Student: The target is a DRTGG domain-containing protein from an Acidobacteriota bacterium.

Target sequence: MANPASSKSLTLADVRDLLEAEVLNGNDLSIKVETIGAADLLSDVLATSKPGTLLLTGLVSAQVIRTAIITDLCGVVFVRGKRPTEDIISLARESNIPVLATKLRMFEAAGRLYKAISEIQ

Starting minibinder: HSKKKKEKVKQLIKLFIFLVFYVEDNGLGDKEKEIKKLMKKFGKALAKYAKGEDKEKVIKKMRRIVYKLLKLFGDEEVRNVLYLMLKILQ

A model of the two together, with the target as the first chain:
Amino acid sequence: MANPASSKSLTLADVRDLLEAEVLNGNDLSIKVETIGAADLLSDVLATSKPGTLLLTGLVSAQVIRTAIITDLCGVVFVRGKRPTEDIISLARESNIPVLATKLRMFEAAGRLYKAISEIQ
Amino acid sequence: HSKKKKEKVKQLIKLFIFLVFYVEDNGLGDKEKEIKKLMKKFGKALAKYAKGEDKEKVIKKMRRIVYKLLKLFGDEEVRNVLYLMLKILQ
């Protein structure tokens, strides 16, 4: 029983709790996070992201949500206390893109998620 | 071969869709007609590229259109996407 044979992965609910995040859009937090990306340049997200990626970003624009749609991200976390405007949240709702916000800075947010993933595996 | 080209096509489609969304979301002022015309031409060329038709000529046409779009867009994220298209189309 000591063998960590669990293949449990983080859910958006786990991310909310770990990052002390506010959920700004999303009604299914059981969605699994396949991987985590941190980027402030959308061209990098478009070039490299895989479906099921959770994006951590400090960039606030509608194009973040559009990029999430294009690359099939599982959600977006705005870091550093950045808050999307109401029109961005409305776009996320219409497109079924989960959106969280945390006061944590990028390094701390990514670090907490990395530590949590390491403890599962 | 075909796997690398298939990936280039997929990537170009993603970048093109980004431009379509950007145009839908933002006012383009007096450049709107020219941008939409160029994007329509790019979409047609991309379709030919995906089918394997006239590869070298189609790539040159797409690159020419991207250079024209670079003259029309000022937004930094859009310009980054256009530069990525040129990198793929080399």
């Amino acid at each position: 029983m000591a063998n960590p044979a669990s293949s449990k992965s983080l859910t958006l609910a786990d991310v909310r709790d770990l990052l002390e995040a506010e959920v700004l859009n999303g009604n299914d937090l059981s969605i699994k996070v396949e991987t985590i990306g941190a980027a402030d340049l959308l061209s990098d997200v478009l070039a490299t992201s895989k479906p099921g990626t959770l994006l951590l970003t400090g960039l606030v624009s509608a194009q973040v949500i559009r990029t999430a749609i294009i690359t099939d991200l599982c959600g977006v976390v705005f870091v550093r206390g950045k808050r999307p405007t109401e029109d961005i949240i409305s776009l996320a709702r219409e497109s079924n893109i989960p959106v969280l916000a945390t006061k944590l800075r990028m390094f701390e947010a990514a670090g907490r998620l990395y530590k949590a993933i390491s403890e599962i595996q | 071969h075909s796997k690398k080209k298939k990936e280039k096509v997929k990537q170009l489609i993603k970048l093109f869709i980004f431009l379509v969304f950007y145009v839908e979301d933002n006012g383009l002022g007096d450049k709107e007609k020219e941008i939409k015309k160029l994007m329509k031409k790019f979409g047609k060329a991309l379709a030919k590229y995906a089918k394997g038709e006239d590869k070298e000529k189609v790539i040159k046409k797409m690159r020419r259109i991207v250079y024209k779009l670079l003259k029309l867009f000022g937004d930094e994220e859009v310009r980054n996407v256009l530069y990525l298209m040129l990198k793929i189309l080399q």

Tutor: All structures and effects on binding here are computed estimates, with no experimental test behind them.

Student: The first design is I17K. Binder Ile17, in helix 1, rests against target Ile70. What does lysine do there?

Tutor: The modelled interface improves, and I17K enters the parent sequence. Lys17 still lies against Ile70. Its carbon chain may preserve the nonpolar contact while its charged tip faces water, though the contacts alone don't explain the gain.

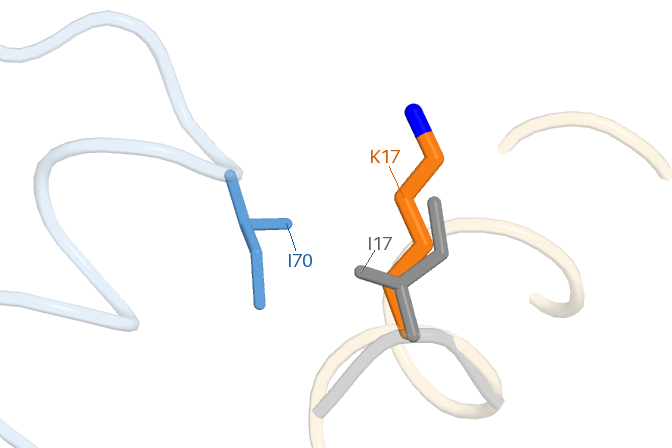
Binder substitution I17K beside target Ile70, with the old side chain gray, the new one orange and target residues blue. In every panel, a dashed line is a polar contact in that particular model; a bond that most other predictions lack is treated as absent in the text.

Student: What about Y22F? Binder Tyr22, also in helix 1, leans on target Gln63.

Tutor: The modelled interface is essentially unchanged, so Tyr22 stays. Phenylalanine meets Gln63 too, suggesting that the hydroxyl adds little.

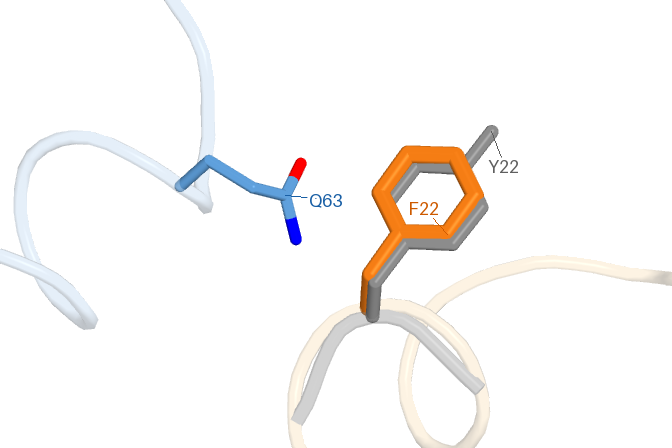
Y22F beside target Gln63.

Student: And N80H+L84M, in binder helix 4? Asn80 grazes target Leu41 and Ser43, while Leu84 sits against target Ala47.

Tutor: The modelled interface deteriorates, and both are dropped. His80 only brushes the same residues, while Met84 touches Ser43 as well as Ala47. That extra contact doesn't explain the loss, and neither substitution can be singled out.

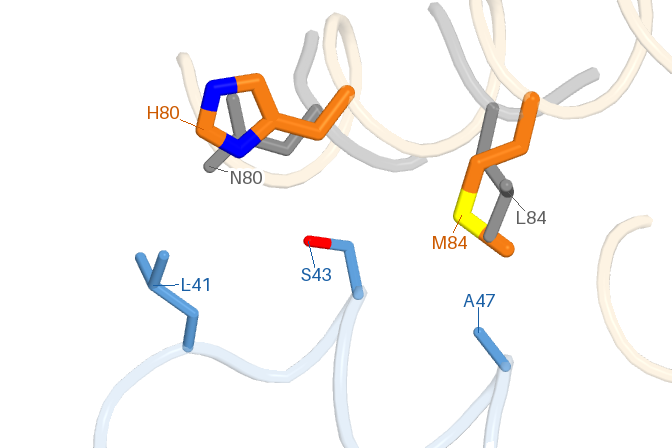
N80H+L84M near target Leu41, Ser43 and Ala47.

Student: Next is D25T+E77Y. Binder Asp25 in helix 1 hydrogen-bonds to target Gln63 and forms a salt bridge with target Arg66. Binder Glu77 in helix 4 nestles against target Leu42 and hydrogen-bonds to its backbone.

Tutor: Here the modelled interface deteriorates sharply, so the parent sequence stands. The binder has no reliably predicted placement, leaving its new contacts unknown. Threonine cannot form the salt bridge, and tyrosine may be too bulky beside Leu42, but either or both could be responsible.

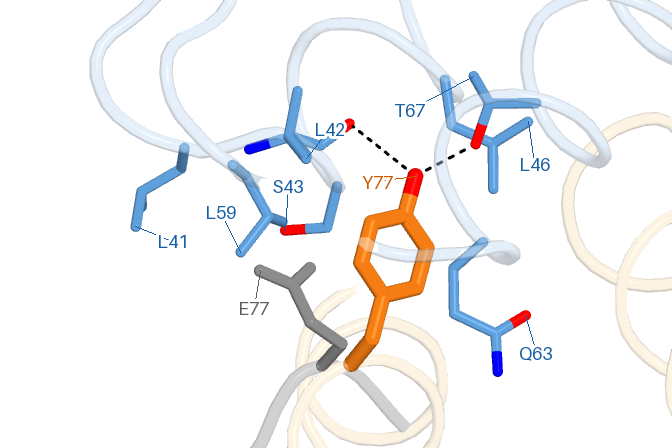
E77Y with nearby target residues, including Leu42, Leu59 and Gln63.

Student: How about F73I+E77Q? Binder Phe73 is in a loop with no lasting target contact, and Glu77 has that hydrogen bond to target Leu42.

Tutor: The modelled interface improves, and both join I17K in the parent sequence. Ile73 makes no lasting contact either. Gln77 hydrogen-bonds to the backbones of target Asp40 and Leu42 and fits against Leu42, Leu59 and Gln63. Elsewhere, binder Lys14 gains a hydrogen bond to the backbone of target Leu46, and binder Asp75 gains one to Gln63. Binder Tyr22 loses its contact with Gln63, and Asp25 its hydrogen bond there.

A neutral amide can both donate and accept hydrogen bonds, and it avoids putting negative charge near Asp40. That makes E77Q a plausible cause, but F73I may contribute.

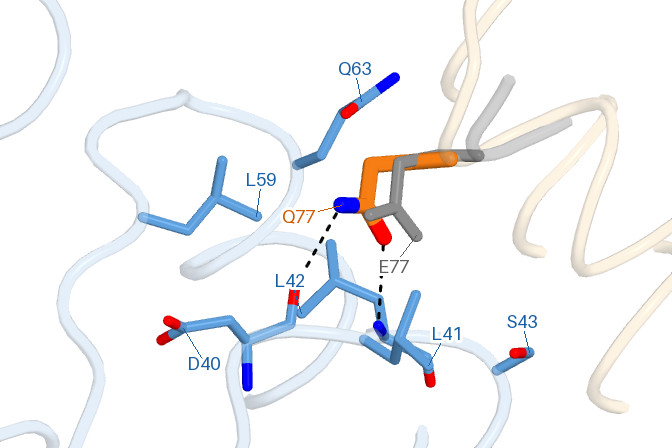
E77Q with nearby target residues, including Asp40, Leu42, Leu59 and Gln63.

Student: Then F21Q. Binder Phe21 in helix 1 lies across target Arg66 and Ile70.

Tutor: This brings a large deterioration in the modelled interface, and Phe21 stays. Gln21 reaches Arg66 but not Ile70. Binder Gln77 also slips away from target Gln63, although Lys14 gains contact with target Leu46. A polar amide probably cannot replace the broad ring that covers Ile70.

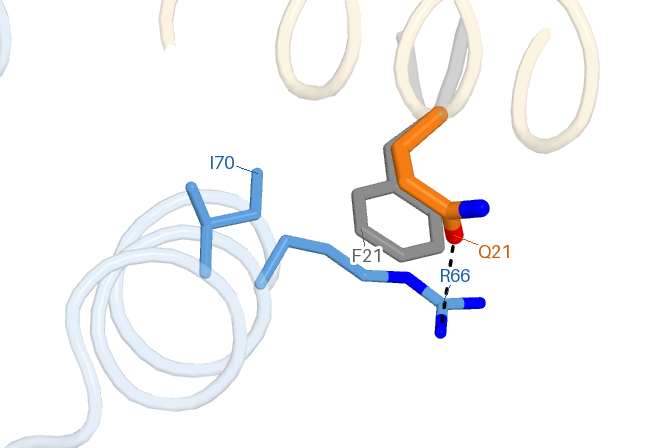
F21Q beside target Arg66 and Ile70.

Student: What of F21Y+K55I? That changes the same ring over target Arg66 and Ile70, plus binder Lys55, a loop residue with no stable target contact.

Tutor: The modelled interface holds about level, so neither is kept. Tyr21 covers both target residues, while Ile55 stays out of contact. Retaining the ring seems to preserve the packing.

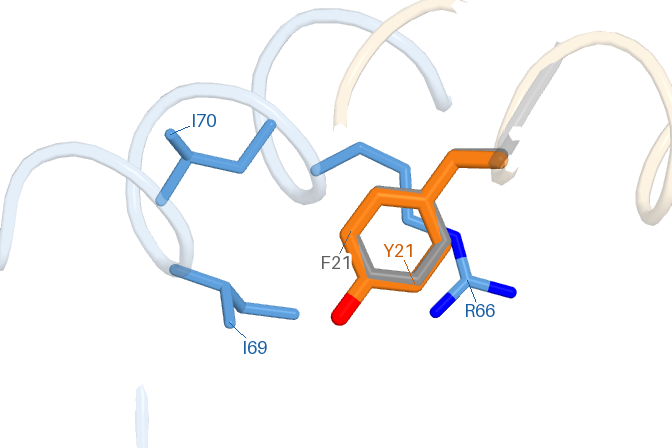
F21Y near target Arg66, Ile69 and Ile70.

Student: And R79Q? Binder Arg79 is in helix 4, without a persistent target contact.

Tutor: Little changes in the modelled interface, and Arg79 remains. Gln79 doesn't engage the target either, so this charge appears dispensable.

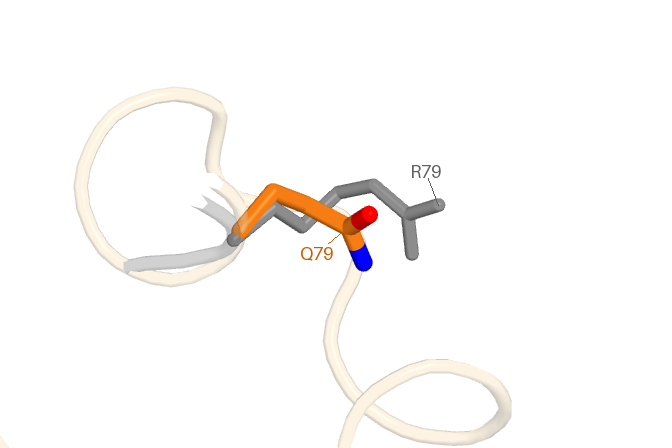
R79Q, with no target residue close enough to draw.

Student: Consider Q11E+E24A, in binder helix 1. Gln11 skims target Leu46 and Ala47. Glu24 initially paired with target Arg66 but has no regular contact in the parent sequence.

Tutor: The modelled interface deteriorates severely, and the pair is discarded. Neither new residue holds a target contact. Binder Asp75 loses its hydrogen bond to target Gln63, and Gln77 loses its packing against Leu42 and Gln63. A charge beside nonpolar Leu46 and Ala47 may be unfavorable, or Glu24 may offer longer-range attraction to Arg66. The contacts don't settle the cause.

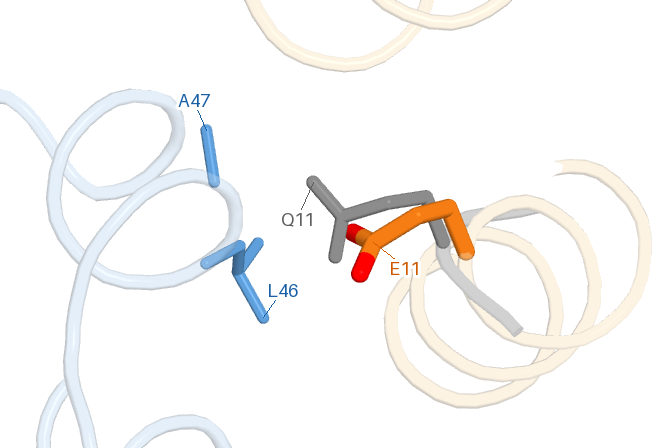
Q11E near target Leu46 and Ala47.

Student: What happens with R64K? Binder Arg64, in helix 3, has no sustained contact with the target.

Tutor: The modelled interface stays much the same, as might be expected when the charge is preserved and Lys64 is also out of reach. Arg64 is retained.

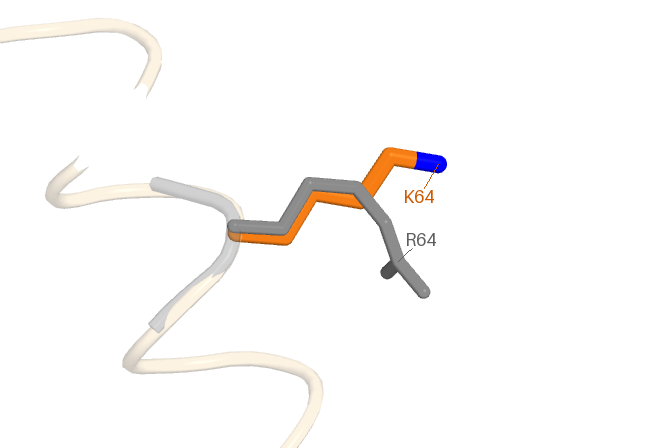
R64K, with no target residue near enough to show.

Student: And H1N+D30K? Binder His1 and Asp30 are loop residues, neither in steady contact with the target.

Tutor: There is no appreciable shift in the modelled interface, and neither is adopted. Asn1 and Lys30 also stay clear of the target, which may be why the charge reversal is tolerated.

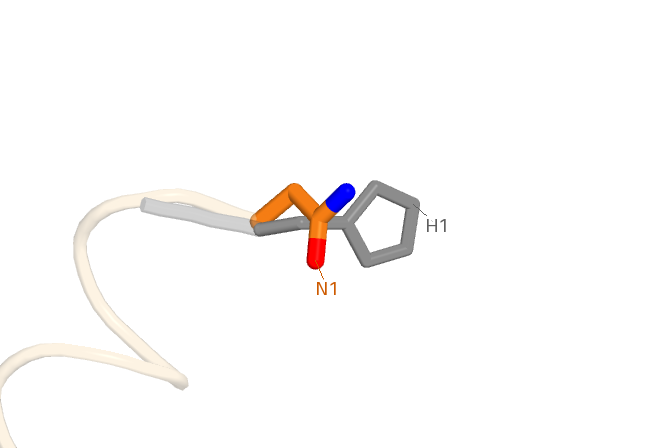
H1N, with no target residue within drawing range.

Student: What does F21Y do alone, where the binder's phenylalanine meets target Arg66 and Ile70?

Tutor: It leaves the modelled interface about where it was, so Phe21 remains. Tyrosine keeps both contacts. Set beside F21Q, this suggests that the ring matters and an added hydroxyl is simply tolerated.

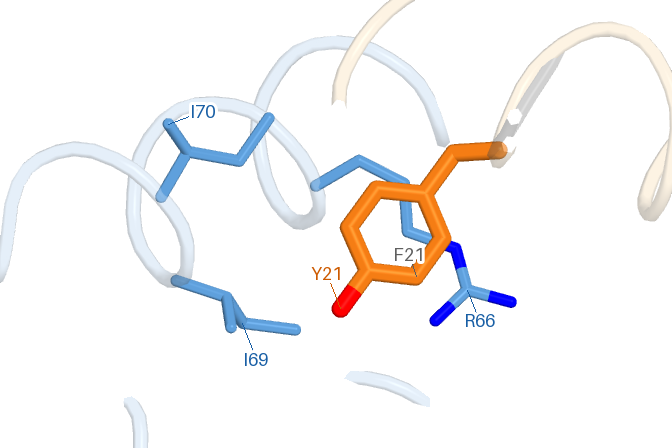
F21Y alongside target Arg66, Ile69 and Ile70.

Student: Now D75M. Binder Asp75, in the loop before helix 4, hydrogen-bonds to target Gln63.

Tutor: With methionine the modelled interface deteriorates, so Asp75 stays. Met75 merely brushes target Ser61 and Gln63, and binder Gln77 no longer rests on Gln63. The carboxylate's hydrogen bond likely helps hold this region in place.

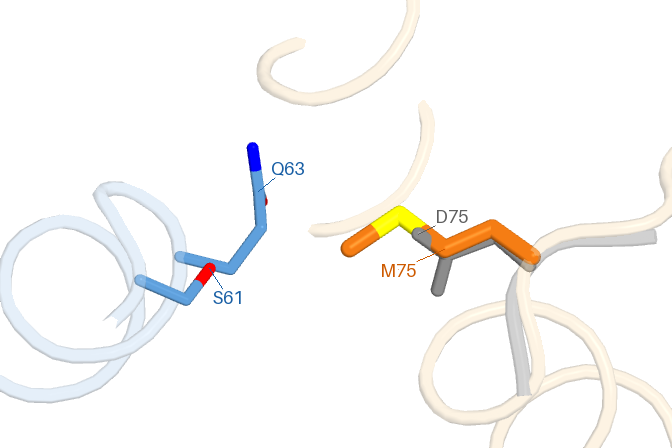
D75M near target Ser61 and Gln63.

Student: How does K14A+L15M fare, in binder helix 1? Lys14 hydrogen-bonds to the backbone of target Leu46 and touches Ile70, while Leu15 sits against Leu46.

Tutor: The modelled interface neither gains nor loses much, and the parent sequence stands. Ala14 only skims Leu46 and Ile70, while Met15 and binder Gln11 settle against target Ala47. These new contacts may offset the losses, or the lysine's hydrogen bond may count for little.

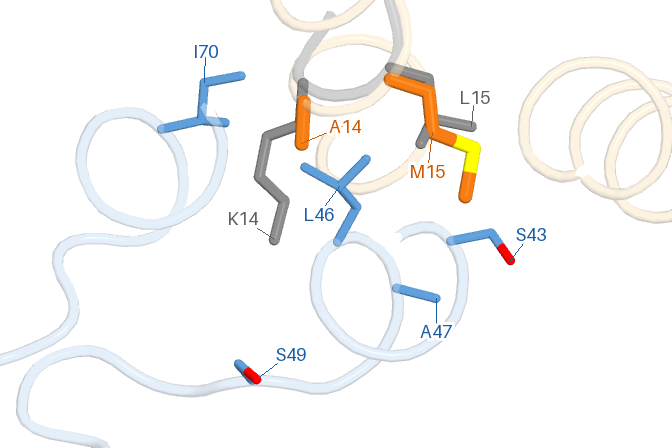
K14A+L15M near target residues including Leu46, Ala47 and Ile70.

Student: What about F18L? Binder Phe18, in helix 1, fits among target Leu42, Leu46, Gln63 and Ile70.

Tutor: The modelled interface deteriorates, and Phe18 is kept. Leu18 touches Leu42, Leu46 and Ile70 but misses Gln63, and binder Asp75 and Gln77 lose their contacts with Gln63 too. Leucine has suitable nonpolar chemistry but seems too small to fill the site.

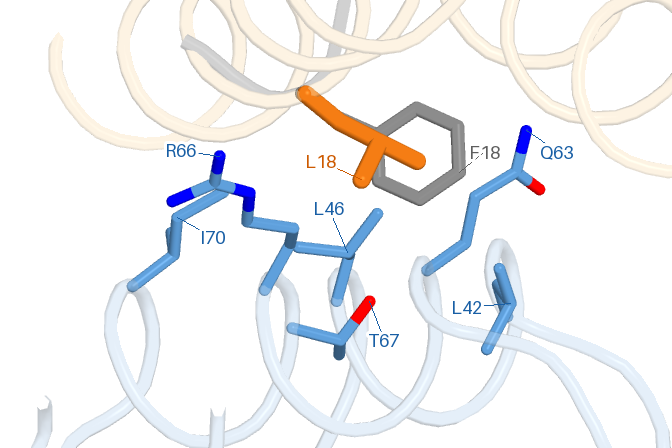
F18L among target residues including Leu42, Leu46, Gln63 and Ile70.

Student: And F18S+V78A? That replaces the same ring, along with binder Val78 in helix 4, which lightly touches target Gln63.

Tutor: The deterioration in the modelled interface is steep, and neither is carried forward. Ser18 retains only target Leu46, Ala78 has no lasting contact, and binder Asp75 loses its hydrogen bond to Gln63. A small polar residue probably leaves the hydrophobic site underfilled, consistent with F18L, although V78A may share the blame.

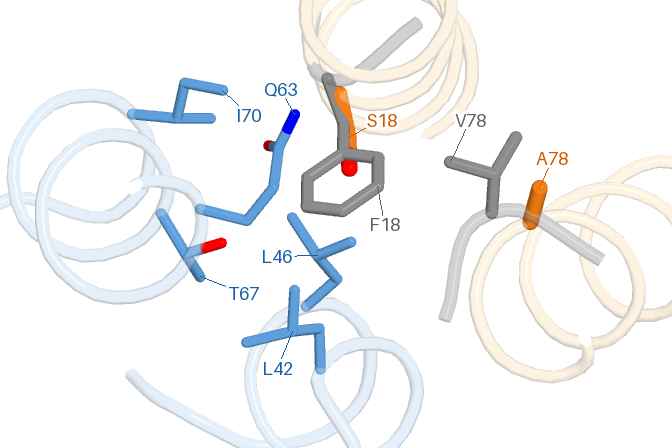
F18S+V78A among target residues including Leu42, Leu46, Gln63 and Ile70.

Student: Which design comes out best overall?

Tutor: It is I17K+F73I+E77Q, whose modelled interface is confidently predicted and greatly improved over the start.

Final minibinder: HSKKKKEKVKQLIKLFKFLVFYVEDNGLGDKEKEIKKLMKKFGKALAKYAKGEDKEKVIKKMRRIVYKLLKLIGDEQVRNVLYLMLKILQ

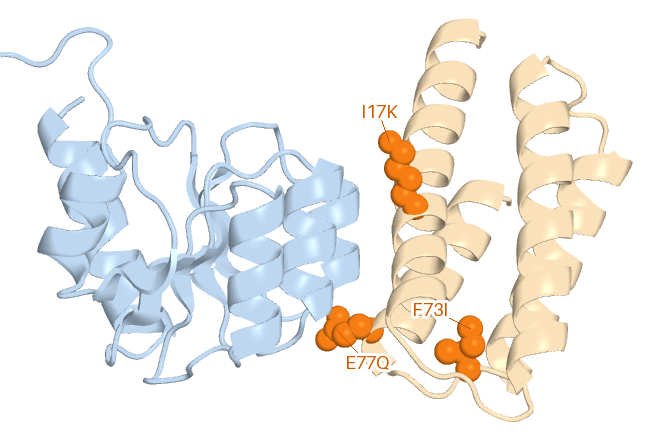
The final complex, with the target pale blue, the binder pale orange and side chains that differ from the start as orange spheres.

Student: So what does this target want from a binder?

Tutor: The predictions favor aromatic rings on binder helix 1: phenylalanine at position 18, among target Leu42, Leu46, Gln63 and Ile70, and phenylalanine or tyrosine at 21, over Arg66 and Ile70. Beside them, lysine is preferred to isoleucine at 17, while positions 14 and 15 allow some variation.

Around that core, they favor aspartate at binder position 75 to hydrogen-bond with target Gln63. The best design also has Gln77 bonding to the backbones of target Asp40 and Leu42, and Asp25 pairing with target Arg66, though neither position is varied alone. Binder Asn80, Val81 and Leu84 line target Leu41 and Ser43.

The predictions argue against shrinking residue 18, putting glutamine in place of the ring at 21, or giving up the hydrogen bond at 75. The pairs D25T+E77Y, Q11E+E24A and N80H+L84M are also disfavored. Changes confined to residues away from the target offer little predicted gain.